Client: A histidine sits amid the helical site on my target, a DUF484 family protein from Alphaproteobacteria.

The target sequence is MLTKKINKKQVEEFLLRNPDFFCESPKILSKLNFPVETGKKNENVISFKDWMINNLKLQKEEIVSNAKHNYFTQQKIHTAVINILEKKTKKNFFSYLNKELPNFFDLSVVNLISSNQKMCKDFDLIYLKSENLIRIYNSKNFLLMDAYDNKLGIFEEKKIYSNAIFSIDENCISEQVLLFFGSKDNRFITNRAYDLIFFLSKIIEQKLKEI

The starting minibinder is GTKDEVKKLRRIYDRFWEKALNGDPKDAEKLYRYVVRLLSSESSSNPIIKLVIDHVLSQFRRFIFYLLNGRDFR

Consultant: That is the target's His78. The binder's first helix lies against it and the target's Tyr71, Ile82 and Leu85, while its third helix meets the target's Gln74, Asp195 and Phe199. All structures and outcomes here come from computer models of the interface, not from measurements.

Client: Would the L51A/L67I/R74H mutant bind less well than the starting design?

Consultant: Yes, it is predicted to bind less well. The binder's Leu51, in helix 3, rests against the target's Lys202 and Ile203, whereas alanine only grazes the surface. Binder positions 67 and 74 make no stable contact before or after. Lost packing is a plausible cause, but the edits are not separated.

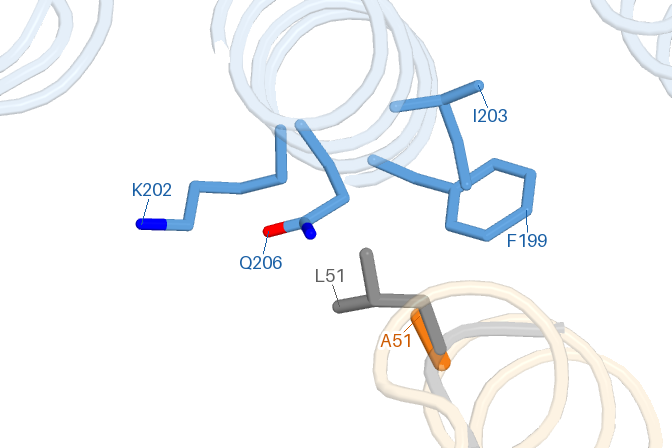
L51A is shown near the target's Lys202 and Ile203, with the old side chain gray, the new one orange and target residues blue. In every panel, a dashed line is a polar contact in that particular model; the text goes by what most predictions agree on, which may be fewer bonds.

Client: For S58R, which way does binding move?

Consultant: Upward: predicted binding improves. The binder's Ser58, in helix 3, has no lasting contact, but arginine reaches the target's Asp195 and forms a salt bridge. A second positive charge, alongside the binder's Arg62, probably suits this acidic spot. S58R is carried forward into the running best.

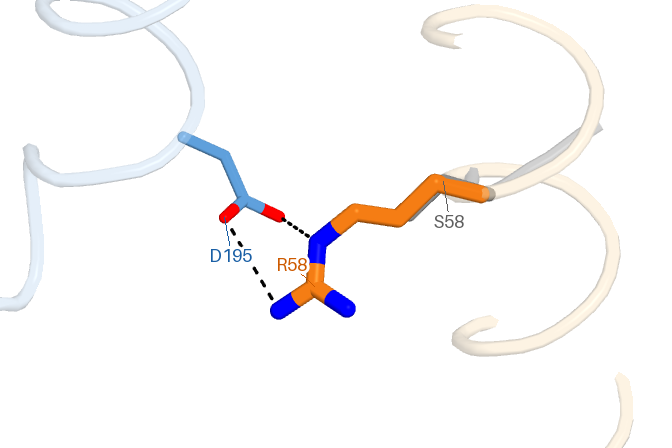
S58R is shown with the target's Asp195.

Client: Does L51V weaken the interaction?

Consultant: Yes, greatly, in the prediction. Valine keeps leucine's contacts with the target's Lys202 and Ile203 and adds Phe199, but the binder's Gln59 loses its hydrogen bond to the target's Gln74. Those changes hardly explain so large a drop. Valine's short, branched shape may fit poorly, and it favors helices less than leucine does.

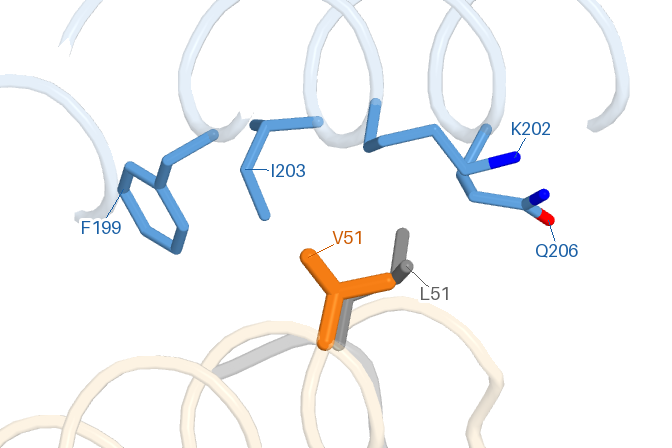
L51V is shown beside the target's Phe199, Lys202 and Ile203.

Client: Is H55M expected to increase affinity?

Consultant: No, a decrease is expected. The binder's His55, in helix 3, hydrogen-bonds to the target's Gln74 and leans on Ile77 and Phe199. Methionine keeps only Phe199, and the binder's Gln59 also lets go of the target's Gln74. This partly polar spot seems to suit a ring that can both pack and hydrogen-bond.

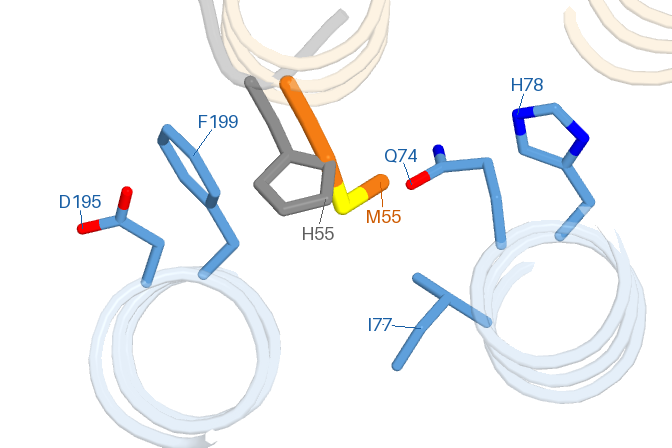
H55M is shown among the target's Gln74, Ile77 and Phe199.

Client: Evaluate L67Y: better binder, worse binder, or equivalent?

Consultant: A worse binder, by prediction. Near the end of helix 3, leucine and tyrosine alike only brush the target's Ile63, so the larger ring adds no packing of its own. Small gains and losses elsewhere leave the decline unexplained.

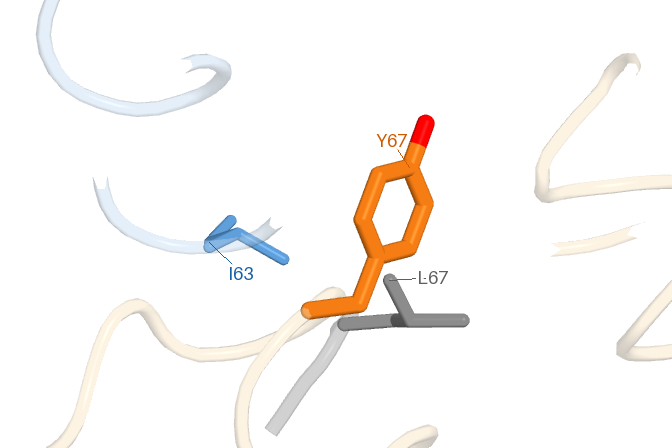
L67Y is shown near the target's Ile63.

Client: Would the L51M mutant bind less well than the running best?

Consultant: Yes, the model has it binding less well. Methionine still meets the target's Lys202 and Ile203 and reaches Gln206, while the binder's Gln59 again loses its hydrogen bond. With a shorter and a more flexible replacement each faring worse alone, leucine's particular shape appears to matter.

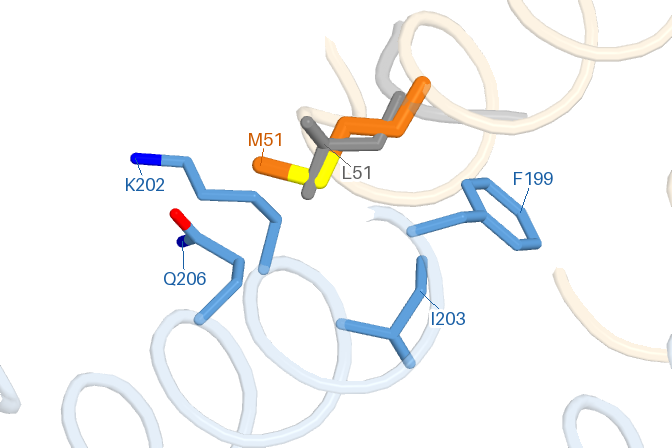
L51M is shown beside the target's Lys202, Ile203 and Gln206.

Client: For R74M, what is the direction of any change in binding?

Consultant: No change is predicted in either direction. The binder's Arg74, at the tip of its tail, hydrogen-bonds to the backbone of the target's Asn191, and methionine makes no lasting contact. A bond from a mobile chain end is probably worth little.

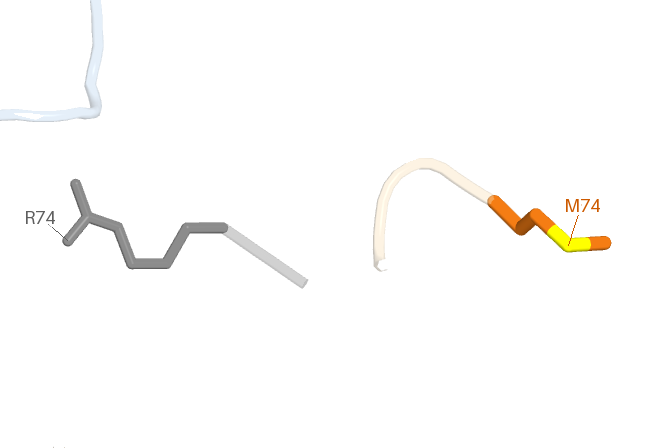
R74M is shown with the old binder laid onto the new pose and no target residue close enough to draw.

Client: Does V52A weaken the interaction?

Consultant: No, the modelled interaction is essentially unaffected, so the running best stands. The binder's Val52, in helix 3, sits against the target's Phe199, which alanine only skims. Helix 1 loses some contacts, but the binder's Ile48 gains the target's Ile203 and Lys207, perhaps compensating.

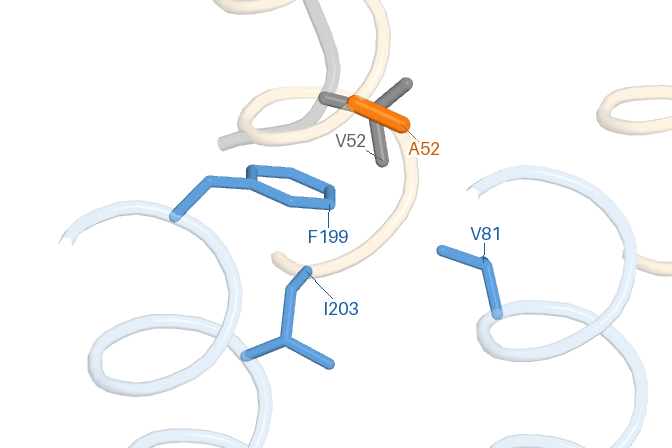
V52A is shown near the target's Val81, Phe199 and Ile203.

Client: Is Y66V expected to increase affinity?

Consultant: No, it is expected to lower it. The binder's Tyr66, in helix 3, lies against the target's Ile63 and Asn66 and hydrogen-bonds to that asparagine. Valine retains only Ile63, presumably lacking the reach and polar tip to serve both.

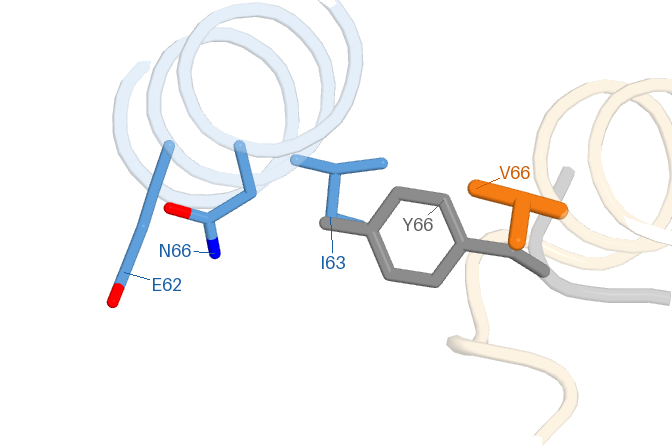
Y66V is shown with the target's Ile63 and Asn66.

Client: Is V52Q a better binder, a worse one, or equivalent?

Consultant: A far worse binder, according to the prediction. Glutamine keeps the target's Phe199 and adds Val81, but this puts a polar amide among hydrophobic side chains. Contacts with the target's Ile82, Leu85 and Gln74 are lost elsewhere. Since alanine is tolerated, extra length or buried polarity is the likely trouble.

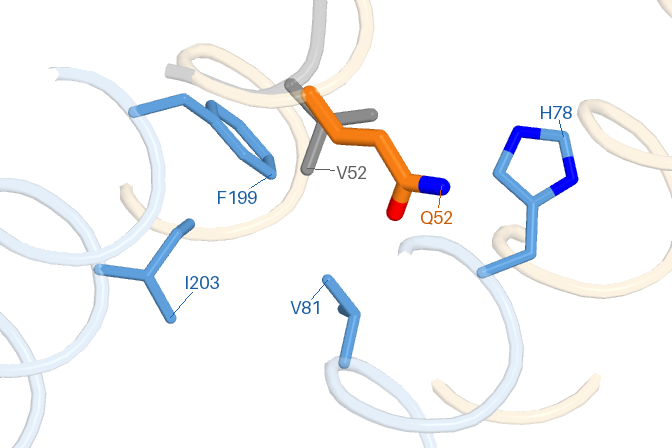
V52Q is shown among the target's Val81, Phe199 and Ile203.

Client: Would the Y13F mutant bind less well than the running best?

Consultant: No, it is predicted to bind better, and Y13F is carried forward. The binder's Tyr13, in helix 1, touches the target's Tyr71, Gln74 and His78. Phenylalanine keeps the latter two, and the binder's Leu21 gains the target's Ala67. The contacts offer no clear reason, though dropping the hydroxyl may make the ring easier to bury.

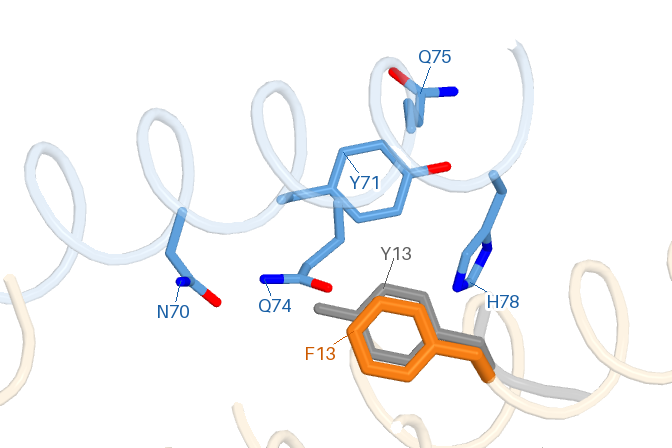
Y13F is shown beside the target's Tyr71, Gln74 and His78.

Client: Which way does R10L move binding?

Consultant: Neither way, in the model. The binder's Arg10, in helix 1, lies against the target's His78 and hydrogen-bonds to Thr79. Leucine keeps the packing without that bond, while the binder's His55 gains a hydrogen bond to the target's His78. Arginine's charge therefore looks dispensable here.

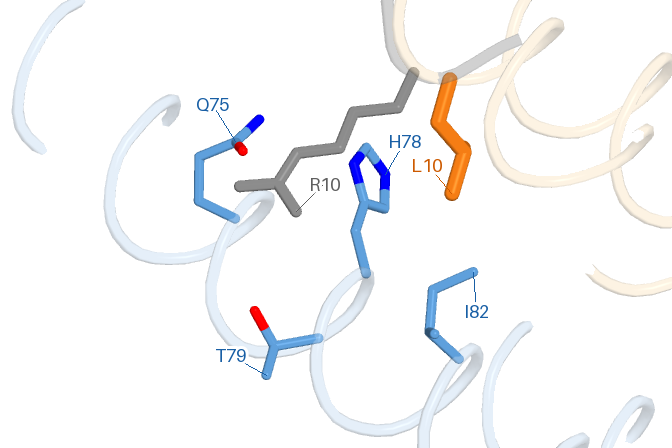
R10L is shown with the target's His78 and Thr79.

Client: Does K3R/R10Y/F63S weaken the interaction?

Consultant: No, the predicted interaction is about the same. The binder's Arg3 preserves lysine's salt bridge to the target's Glu86. Tyrosine at binder position 10 trades the bond to the target's Thr79 for packing on Val81 and Ile82, keeping His78. The binder's Ser63 loses phenylalanine's contact with the target's Ala67. A gain and a loss may cancel, but they cannot be disentangled.

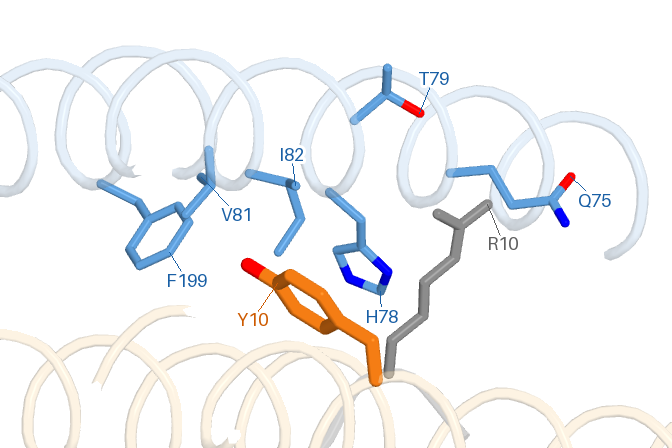
R10Y is shown beside the target's His78, Val81 and Ile82.

Client: Is T2F expected to increase affinity?

Consultant: No, a decrease is expected. The binder's Thr2, at the start of helix 1, nestles against the target's Leu85, whereas phenylalanine scarcely reaches it. The ring may be too bulky to settle at this edge.

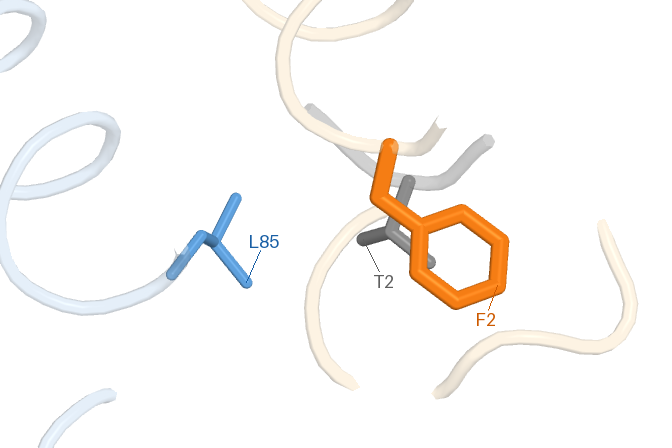
T2F is shown with the target's Leu85.

Client: How does L67Y/F73Y/R74Y compare: better, worse, or equivalent?

Consultant: It is a worse binder in the model. The binder's Tyr67 now rests on the target's Ile63, but the tail loses its hold: Phe73 touches the target's Asn66, Ala67 and Asn70, and Arg74 the target's Arg192, while neither tyrosine finds a partner. The binder's Arg58 also loses its salt bridge. L67Y is unfavorable alone, so the tail need not be to blame.

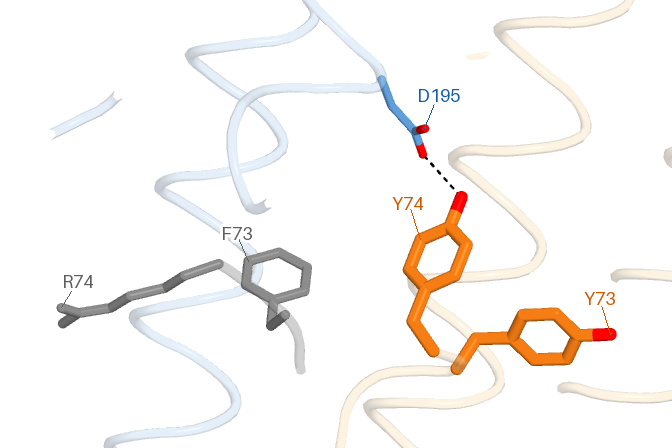
R74Y and F73Y are shown with the target's Asp195, the old binder laid onto the new pose.

Client: Would the T2V mutant bind less well than the running best?

Consultant: No, it is predicted to bind about as well. Valine resembles threonine in shape and meets the target's Leu85 just as threonine does. Set beside the phenylalanine result, this suggests size matters more here than the hydroxyl.

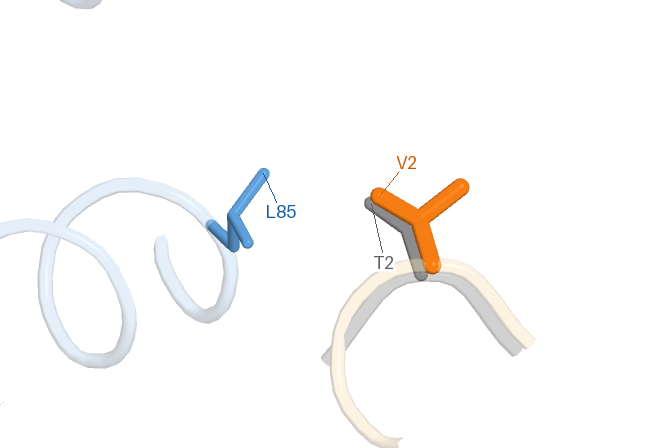
T2V is shown with the target's Leu85.

Client: For K7A, does binding go up or down?

Consultant: The prediction shows no real change. The binder's Lys7, in helix 1, lies across the target's Ile82, and alanine gives up that contact. It probably contributes little, with the binder's Lys3 and Val6 also covering that isoleucine.

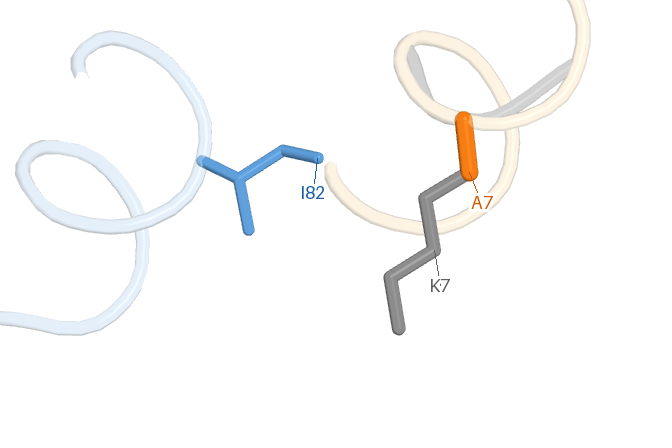
K7A is shown with the target's Ile82.

Client: Does R10F/Q59A/F73Y weaken the interaction?

Consultant: No, the predicted interaction tightens, and these edits are kept. The binder's Phe10 gives up arginine's bond to the target's Thr79 but spans His78, Val81, Ile82 and Phe199. The binder's Ala59, in helix 3, loses glutamine's hydrogen bond to the target's Gln74, which the binder's His55 now packs against. The binder's Tyr73 loses phenylalanine's contacts. Filling a hydrophobic patch with Phe10 is an attractive explanation, but no mutant isolates it.

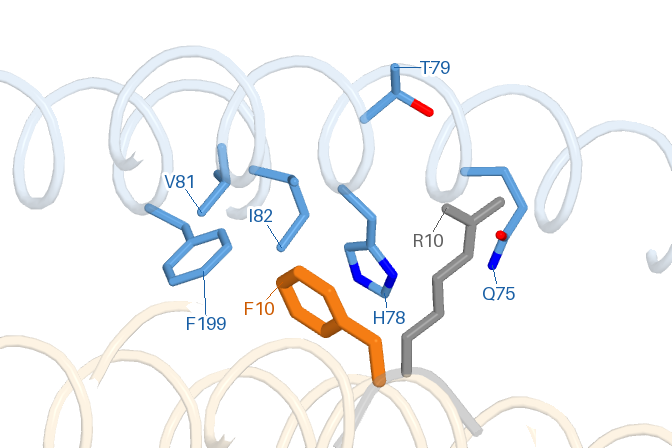
R10F is shown among the target's His78, Val81, Ile82 and Phe199.

Client: Which design is best overall?

Consultant: The one carrying R10F/Y13F/S58R/Q59A/F73Y. It is predicted to bind far better than the start, with a confidently modelled interface.

Its sequence is GTKDEVKKLFRIFDRFWEKALNGDPKDAEKLYRYVVRLLSSESSSNPIIKLVIDHVLRAFRRFIFYLLNGRDYR

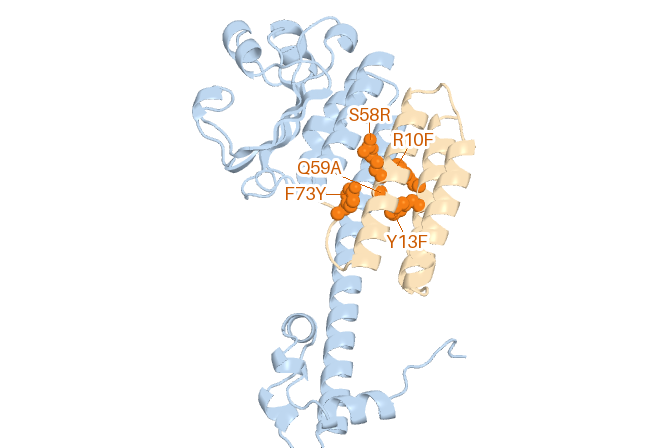
The whole final complex is shown with the target pale blue, the binder pale orange and the changed side chains as orange spheres.

Client: What does this target want from a binder?

Consultant: The predictions favor hydrophobic coverage around the target's His78, Val81, Ile82 and Phe199, with phenylalanine at binder position 13 and, less certainly, 10. They favor leucine at 51 against the target's Lys202 and Ile203, and a small nonpolar residue at 52. Histidine at 55 and tyrosine at 66 combine packing with hydrogen bonds, to the target's His78 and Asn66 respectively in the final model.

Positive charge near the target's Asp195 is also favored, although the binder's Arg62, rather than Arg58, holds that salt bridge in the final model. The binder's Lys3 pairs with the target's Glu86, and its Asp14 and Trp17, never varied, engage the target's Tyr71. Binder positions 7 and 74 look tolerant. The predictions argue against valine or methionine at 51, glutamine at 52, methionine at 55, valine at 66, and bulky rings such as phenylalanine at 2 or tyrosine at 67.